The target is a phage family protein, and the binder is an antibody Fv made of a heavy-chain and a light-chain variable domain.

Target sequence: MLDNLEKARQEKNISLVSMATVLGVKYQTLREKINGTSEFKFKEALIIQEEFFPEYEIKFLFKK

Starting design: VH: EVQLLESGGGLVQPGGSLRLSCAASGFTFSDYFMSWVRQAPGKGLEWVSTIYARSGLTYDAESVKGRFTISRDNSKNTLYLQMNSLRAEDTAVYYCAKDIHGPRGTRLGIAFDPWGQGTLVTVSS VL: QSALTQPRSVSGSPGQSVTISCTGTRSDVVDLNYASWYQQHPGKAPKVIIYDLSKRPSGVPDRFSGSKSGNTASLTISGLQAEDEADYYCSARAGTALLFGGGTKVTVL

The two are predicted to dock like this:
């Protein structure tokens, strides 16, 4: 579970659907990556950080 | 001092191609989203394309999708716009624009400061 | 249509206030919380006057202000001066697209 990413997402009121859309993945695929069932690729993490969370450090957001 | 200097504009026939360049200085180019915005003679501003700073992700306006390609060379501090299959309606001044927000902004790619002086592209039928 | 709608023109006398509206036609898509405004004098490149809805860059007079109500962002110019005569454009993101309004000509009488 990526707790820092989920907290940041909720704080900024960013939907999981919008994140999945930007990544080009299905909603369930995104949930599995956030829950830790599967992993984010580095490029996916970079896209999420640049689009939605540029004020956060990428290491902080994706800390397990 | 931040500077953006566009070049590569000119007269071209319909169906032709041009490549625009924008030389950037006075800031850490690789940290900023960059955009092209155009303005047809006597008309308003129209967003053309944006390229992200580090991921390299790009988004294009529907009017140019599949014909124009934004790119950047961070080692040369240069932004590009490859324009193919040009049409009369592509006639405009093309501006290079720097995201006002750096890496610590809350949202990126939404506001621009500064803009370059523009380069004129004329597509003559 | 993901357009931002602005009035074609507004006018005022020196010292008066004018307000330019910018209305999103798809309020569920257009994010006006980060709206920006650009001033453009004839033959010149646009210059940012307001970003992030209400912030002024350094060097922009405090007589320029930005605000939002519902799906409409507004630029207000108080204490109107001759040099404020220009075209003004609003801008906002709609998803991954960036939108500009059609522009408003401000005339100082």

Nothing described here has been made or tested in a laboratory; the structures and the effects on binding are all computed predictions.

The first step makes two heavy-chain changes in CDR-H2, S55V and Y59D (residues are numbered sequentially along each chain). Ser55 lies against target Leu46 and Ile47 and hydrogen-bonds to Glu50 through both its backbone and its side chain. Tyr59 only grazes target Val22. The pair underperforms the parent in silico by a wide margin, so the starting design remains the parent. Neither new side chain is placed with confidence. Valine cannot replace serine's side-chain hydrogen bond, which may be part of the loss, but the two changes cannot be separated.

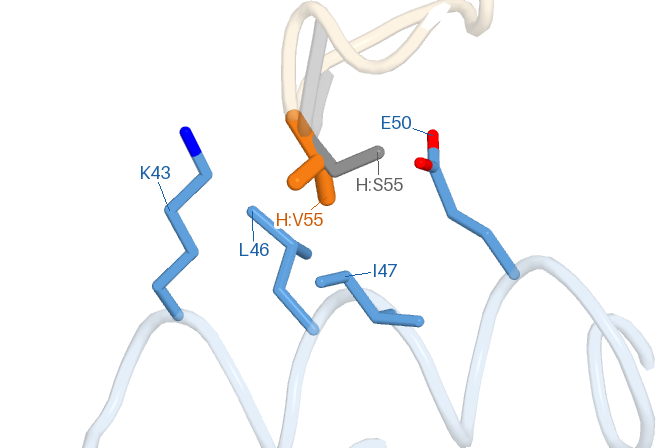
Heavy-chain S55V modelled on the parent's pose, with the old side chain in gray, the new one in orange and target residues Lys43, Leu46, Ile47 and Glu50 in blue. In every panel, a dashed line is a polar contact in that particular model; the text goes by what most predictions agree on, which may be fewer bonds.

Next comes a single heavy-chain change in CDR-H1, F33Y. In the parent, Phe33 rests against target Glu50. The change is predicted to destabilize the complex severely, and the parent stands. The model gives no reliable position for Tyr33, so there are no new contacts to read. Tyrosine is phenylalanine plus a hydroxyl group, and one possible reading is that this spot tolerates the added polarity poorly.

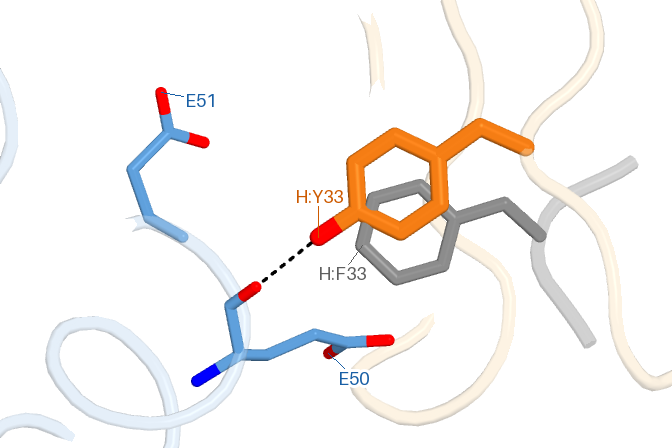
Heavy-chain F33Y beside target residues Glu50 and Glu51.

Step three pairs R54F in CDR-H2 with R107M in CDR-H3, both on the heavy chain. Arg54 touches target Leu46 and makes a backbone hydrogen bond to Glu50, while Arg107 has only slight contact with Glu51 and Pro54. Computed binding goes down sharply, and neither change is kept. Both replacements lack a trustworthy placement. Two positive charges disappear near a glutamate-rich surface, which may weaken the attraction, though the pair doesn't show which loss matters.

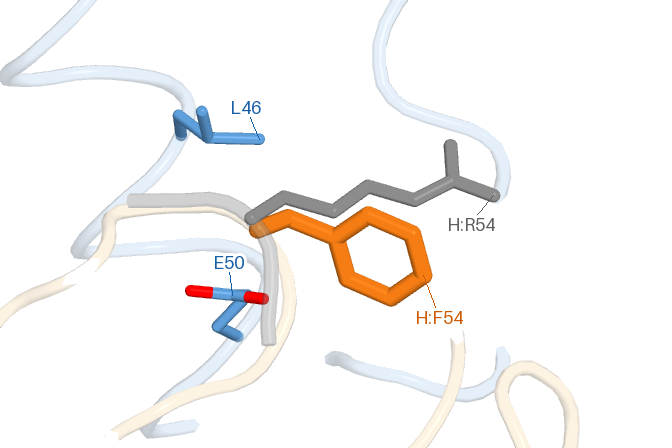
Heavy-chain R54F modelled on the parent's pose, near target residues Leu46 and Glu50.

Step four returns to heavy-chain Ser55 with S55I, this time alone. The parent's serine still has its contacts with target Leu46 and Ile47 and its backbone and side-chain hydrogen bonds to Glu50. The modelled interface deteriorates badly, and the parent is unchanged. Ile55 cannot be placed with confidence. Like valine, isoleucine has no side-chain group that can hydrogen-bond to Glu50, a plausible reason for the drop.

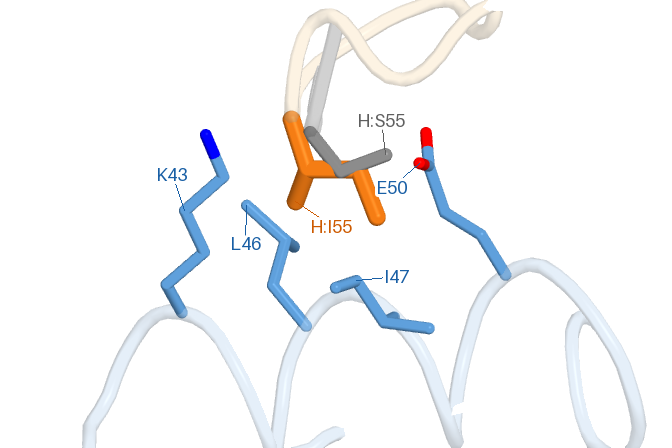
Heavy-chain S55I modelled on the parent's pose, near target residues Lys43, Leu46, Ile47 and Glu50.

Step five is another heavy-chain change in CDR-H1, F33V, which replaces the phenylalanine resting on target Glu50 with a smaller nonpolar side chain. Predicted affinity increases by a large margin, and F33V is carried into the new parent. Val33 itself has no lasting contact with the target. Nearby, heavy-chain Arg54 gains a hydrogen bond to target Gln49 and gives up its contact with Leu46. These modest shifts don't explain so large a gain.

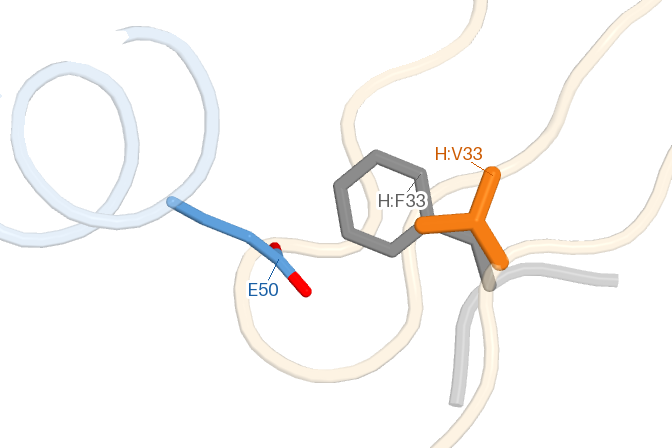
Heavy-chain F33V beside target residue Glu50.

In step six, heavy-chain Ser55 becomes tyrosine, S55Y. The serine still sits against target Leu46 and Ile47, with its hydrogen bonds to Glu50 in place. The variant falls far short of the parent in silico and is dropped. No dependable pose emerges for Tyr55. Tyrosine does carry a hydroxyl, so hydrogen-bonding ability alone is not enough here; its much greater bulk may be the problem.

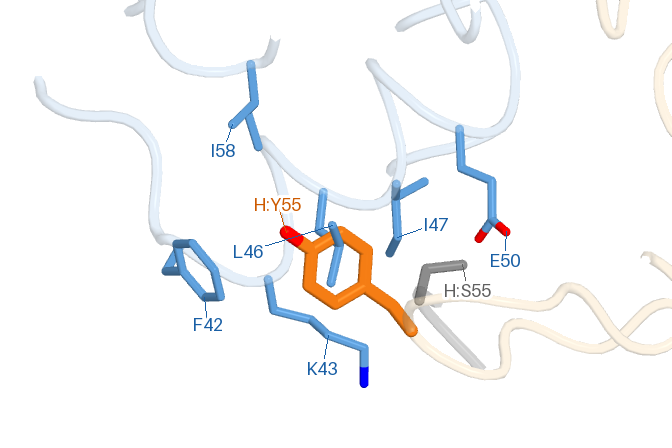
Heavy-chain S55Y modelled on the parent's pose, near target residues Phe42, Lys43, Leu46, Ile47, Glu50 and Ile58.

Step seven moves to CDR-H3 with the heavy-chain change L108Y. In the starting design, Leu108 touches target Pro54. The change is predicted to stabilize the complex, and L108Y joins F33V in the parent. The binder settles into a shifted pose in which Tyr108 contacts target Ser18, Val22, Glu51 and Phe52, and its backbone hydrogen-bonds to both the backbone and the side chain of Glu51. Arg104 gains a backbone hydrogen bond to Lys12 and contact with Glu55, while Ala53 and Arg54 lose their hydrogen bonds to the target in this region. A larger aromatic side chain probably makes fuller use of this mixed surface.

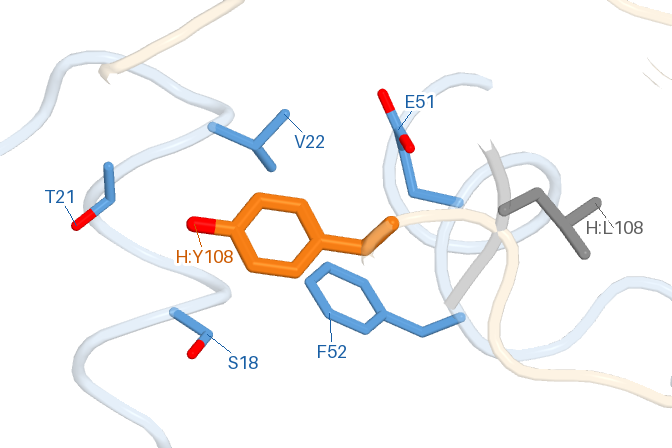
Heavy-chain L108Y in the new pose, with the old binder overlaid, near target residues Ser18, Thr21, Val22, Glu51 and Phe52.

Step eight tests the same heavy-chain position with Y108H, replacing the tyrosine that now reaches target Ser18, Val22, Glu51 and Phe52. Computed binding drops steeply, and Tyr108 stays in the parent. His108 holds no stable contact with the target, and the pose shifts again. Arg54 regains contact with Leu46 and Glu50 and a backbone hydrogen bond to Glu50, but Arg104 loses its contacts with Lys12 and Glu55. Histidine is smaller and more polar than tyrosine, so it may suit the nonpolar part of this surface less well.

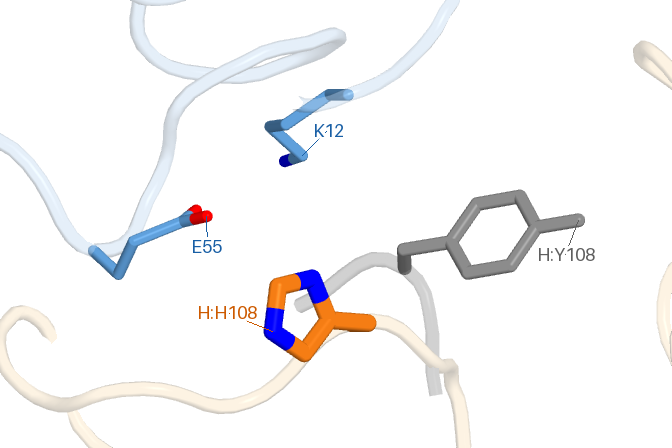
Heavy-chain Y108H in its new pose, with the old binder overlaid, near target residues Lys12 and Glu55.

Step nine makes one heavy-chain change in CDR-H3, G105P. Gly105 comes only lightly near target Lys12, Phe52 and Pro54. The variant is predicted to bind much more weakly than the parent, which is retained. Pro105 has no confident placement. Proline is far more rigid than glycine, and the loop may need the freedom that glycine allows.

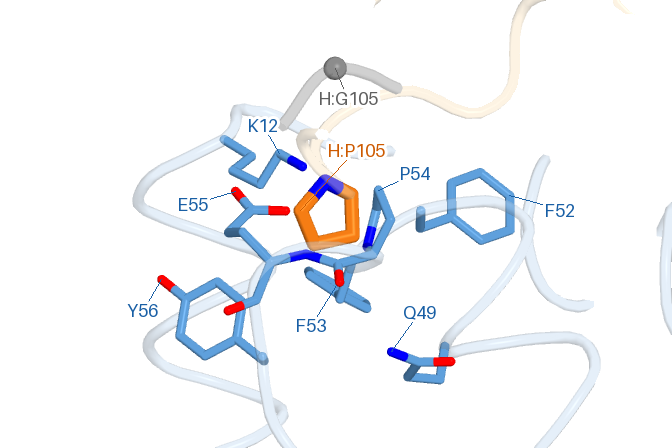
Heavy-chain G105P modelled on the parent's pose, near target residues Lys12, Gln49, Phe52, Phe53, Pro54, Glu55 and Tyr56.

Step ten changes heavy-chain Arg54 in CDR-H2 to glycine, R54G. In the current parent, the arginine side chain hydrogen-bonds to the backbone of target Pro54. Predicted affinity stays about the same, and the parent is kept as it is. Gly54 has only a glancing contact with Glu50. Leu57 gains contact with Glu50, while Ser55 loses its packing there and Tyr108 loses one backbone hydrogen bond to Glu51. These small gains and losses may roughly cancel, which suggests that the arginine side chain adds little in this setting.

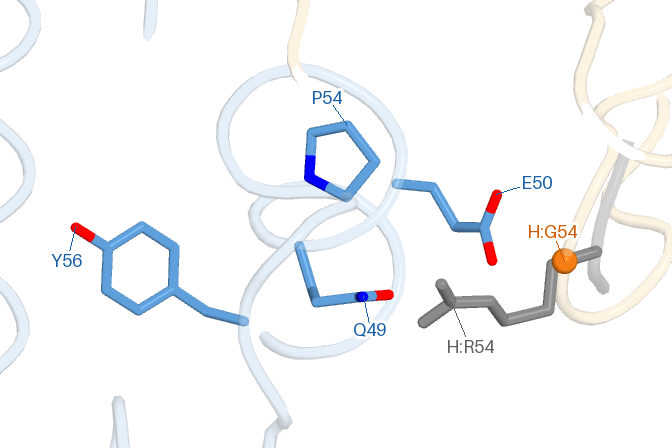
Heavy-chain R54G near target residues Gln49, Glu50, Pro54 and Tyr56.

Step eleven combines two heavy-chain changes, V33F in CDR-H1 and R54K in CDR-H2. Val33 has no steady contact with the target, and the Arg54 side chain hydrogen-bonds to the backbone of target Pro54. The pair outperforms the parent in silico, and both changes are carried forward. Phe33 now rests on Glu50 and Glu51, and Lys54 makes a backbone hydrogen bond to Glu50. Tyr52 reaches Ile47, Leu57 reaches Lys43, and Pro103 forms a backbone-to-backbone hydrogen bond with Glu55. In exchange, Ser55 loses packing on Glu50, Arg104 loses its bond to Lys12, and light-chain Asp31 loses packing on Ser18. The wider set of contacts may explain the gain, but neither change can be credited alone. Phenylalanine now returns to a position where valine did better earlier, so what suits position 33 seems to depend on its surroundings.

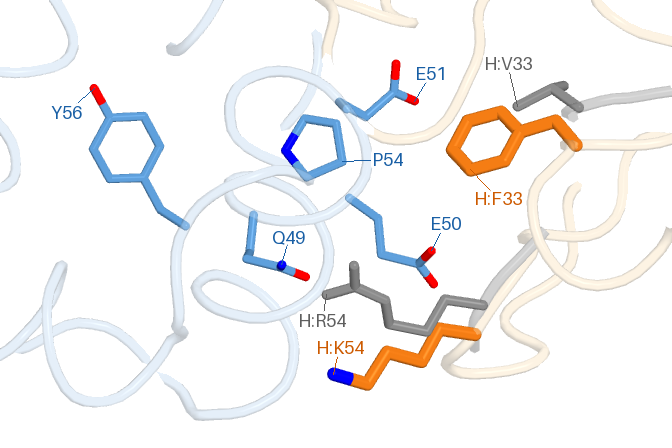
Heavy-chain V33F and R54K near target residues Gln49, Glu50, Glu51, Pro54 and Tyr56.

Step twelve introduces G102D in heavy-chain CDR-H3. Gly102 makes only faint contact with target Pro54. The modelled interface deteriorates greatly, and the glycine stays. Asp102 is not confidently placed. It brings a negative charge toward a target surface already rich in glutamates, so repulsion is a reasonable suspicion.

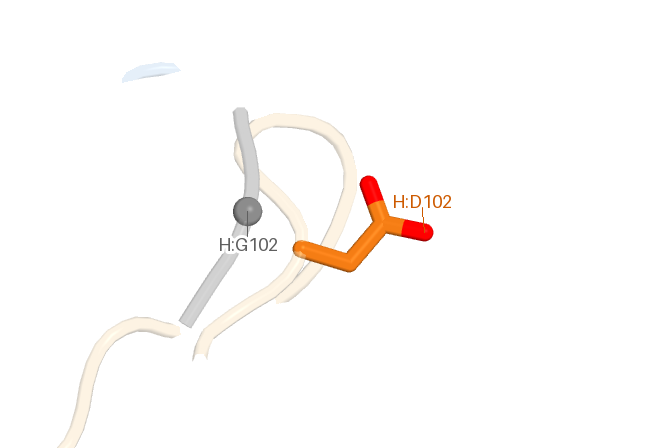
Heavy-chain G102D modelled on the parent's pose, with no target residue close enough to be drawn.

Step thirteen joins two heavy-chain changes, F33G and Y108F. Phe33 rests on target Glu50 and Glu51. Tyr108 contacts Ser18, Val22 and Phe52 and pairs backbone to backbone with Glu51. Together the changes are predicted to destabilize the complex strongly, and neither is kept. Both new residues lack a reliable pose. Glycine removes the whole aromatic side chain at 33, and phenylalanine removes only a hydroxyl at 108; the first is the more drastic loss, but the pair leaves their shares unresolved.

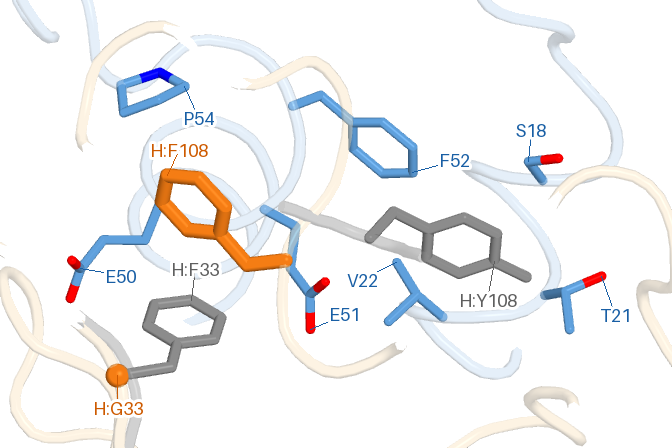
Heavy-chain F33G and Y108F modelled on the parent's pose, near target residues Ser18, Thr21, Val22, Glu50, Glu51, Phe52 and Pro54.

Step fourteen pairs heavy-chain F33H with G105W. Phe33 contacts target Glu50 and Glu51, and Gly105 lightly meets Lys12, Phe52, Pro54 and Glu55. The pair trails the parent in silico by a wide margin and is set aside. His33 keeps only Glu50, and Trp105, despite its size, merely grazes Pro54. Thr106 gains side-chain hydrogen bonds to Lys12 and to the backbone of Phe52, but Tyr52 loses Ile47, Pro103 loses its backbone bond with Glu55, and Arg107 loses packing on Glu51. The new bonds may not make up for those losses, and the two changes remain entangled.

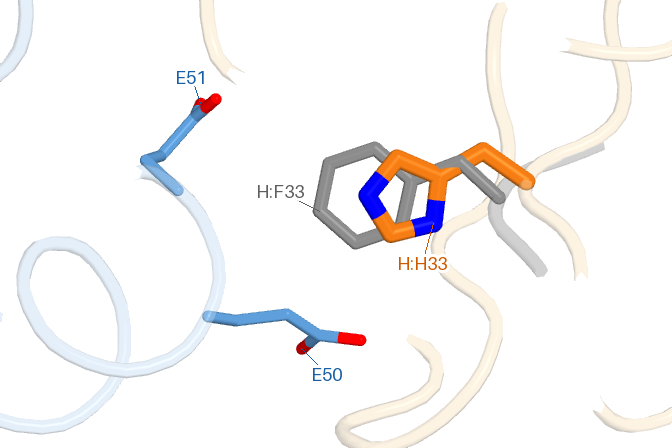
Heavy-chain F33H beside target residues Glu50 and Glu51.

Step fifteen enlarges the heavy-chain tyrosine in CDR-H3 with Y108W. Tyr108 still touches target Ser18, Val22 and Phe52 and shares a backbone-to-backbone hydrogen bond with Glu51. Predicted affinity decreases sharply, and the parent holds. Trp108 has no well-defined position in the model. Tryptophan is also aromatic, so aromaticity alone does not satisfy this site; its extra bulk may fit poorly.

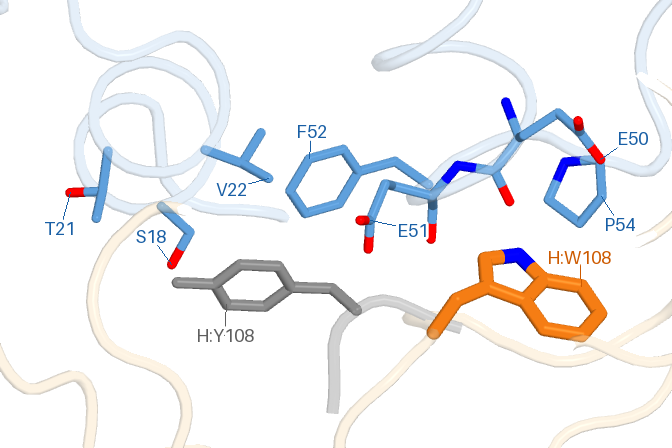
Heavy-chain Y108W modelled on the parent's pose, near target residues Ser18, Thr21, Val22, Glu50, Glu51, Phe52 and Pro54.

Step sixteen changes heavy-chain Arg107 in CDR-H3 to threonine, R107T. This arginine now forms a salt bridge with target Glu50, hydrogen-bonds to the Glu50 backbone through its side chain, pairs backbone to backbone with Glu51, and packs against Glu51 and Pro54. Computed binding falls by a large amount, and Arg107 remains. Thr107 cannot be located with confidence. Threonine is uncharged and cannot form the salt bridge, which is a likely source of the loss.

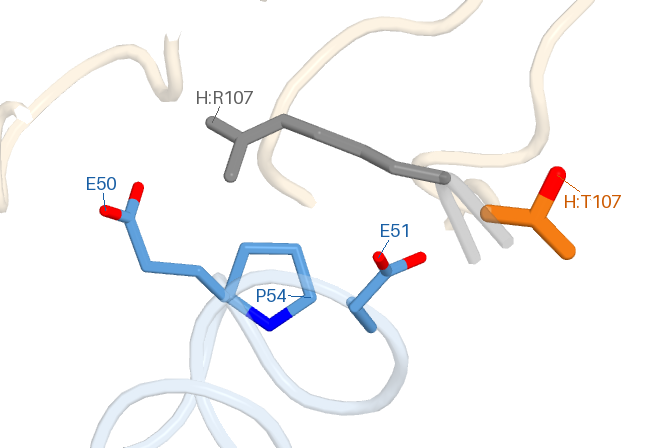
Heavy-chain R107T modelled on the parent's pose, near target residues Glu50, Glu51 and Pro54.

Step seventeen turns to the light chain, with G95L in CDR-L3. Gly95 only skims target Thr21 and Val22. The variant is predicted to be much weaker than the parent and is not adopted. Leu95 touches the same two residues just as lightly, plus Gly24. The contacts are nearly unchanged, so they don't explain the size of the drop.

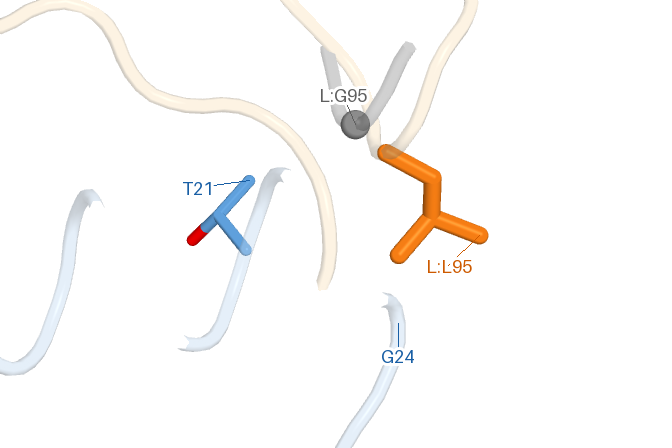
Light-chain G95L near target residues Thr21 and Gly24.

Step eighteen combines heavy-chain R107Y with light-chain G95N. Arg107 has its salt bridge and hydrogen bond to target Glu50 and its contacts with Glu51 and Pro54, while Gly95 lightly touches Thr21 and Val22. The modelled interface deteriorates markedly, and both changes are rejected. Neither new side chain is confidently placed. Tyrosine cannot supply arginine's positive charge, which may account for part of the loss, but the effect of G95N cannot be separated from it.

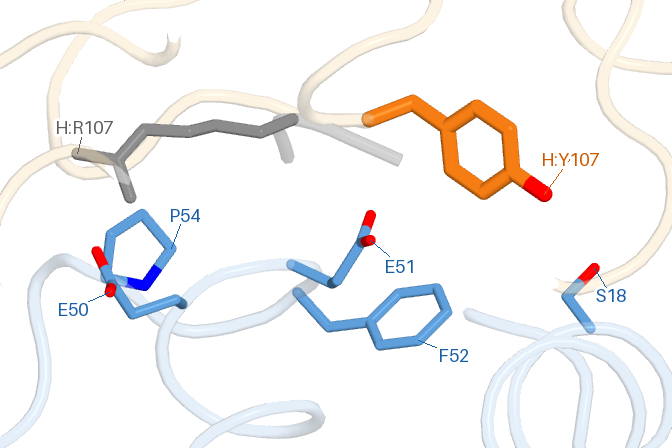
Heavy-chain R107Y modelled on the parent's pose, near target residues Ser18, Glu50, Glu51, Phe52 and Pro54.

The best design overall is therefore the parent that emerged from step eleven. It differs from the starting design by two heavy-chain changes, R54K and L108Y, with position 33 back to phenylalanine, and it is predicted to bind far better than the start.

Best design: VH: EVQLLESGGGLVQPGGSLRLSCAASGFTFSDYFMSWVRQAPGKGLEWVSTIYAKSGLTYDAESVKGRFTISRDNSKNTLYLQMNSLRAEDTAVYYCAKDIHGPRGTRYGIAFDPWGQGTLVTVSS VL: QSALTQPRSVSGSPGQSVTISCTGTRSDVVDLNYASWYQQHPGKAPKVIIYDLSKRPSGVPDRFSGSKSGNTASLTISGLQAEDEADYYCSARAGTALLFGGGTKVTVL

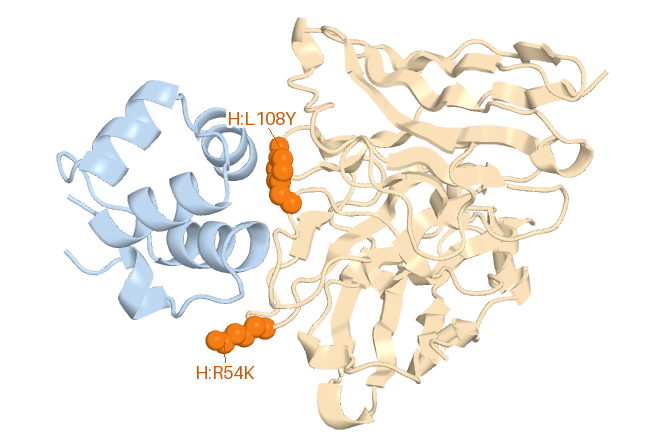
The whole complex of the best design, with the target in pale blue, the binder in pale orange and the side chains that differ from the start as orange spheres.

What the predictions favor is a binder that answers the target's acidic pair, Glu50 and Glu51, while also covering the nearby nonpolar surface. Heavy-chain Arg107 is the clearest charged anchor. Threonine alone fails there, and methionine and tyrosine fail in pairs, so a positive side chain looks worth keeping. Light-chain Arg93 forms a salt bridge with Glu51, though no change tested it.

Heavy-chain Ser55 favors a small side chain that can hydrogen-bond to Glu50. Isoleucine and tyrosine each fail alone, and valine fails alongside Y59D. Heavy-chain position 108 favors tyrosine, which reaches Ser18, Val22 and Phe52. It improves on leucine, while histidine and tryptophan do much worse; phenylalanine was tried only together with F33G, so the value of the hydroxyl is unsettled.

Position 33 is less simple. Valine beats phenylalanine in the early design, yet phenylalanine returns with R54K in the best one. Tyrosine fails alone, and glycine and histidine fail in pairs, so a nonpolar side chain is the safer choice. Position 54 is more forgiving: glycine is about neutral, and lysine appears in the best design, though its own contribution was never isolated.

Finally, the predictions advise caution with glycines near the interface, even those that hardly touch the target. Aspartate at heavy-chain 102, proline at heavy-chain 105 and leucine at light-chain 95 each carry a large predicted cost. New negative charge facing this glutamate-rich surface, and bulk added where the binder is tightly fitted, are the things to avoid first.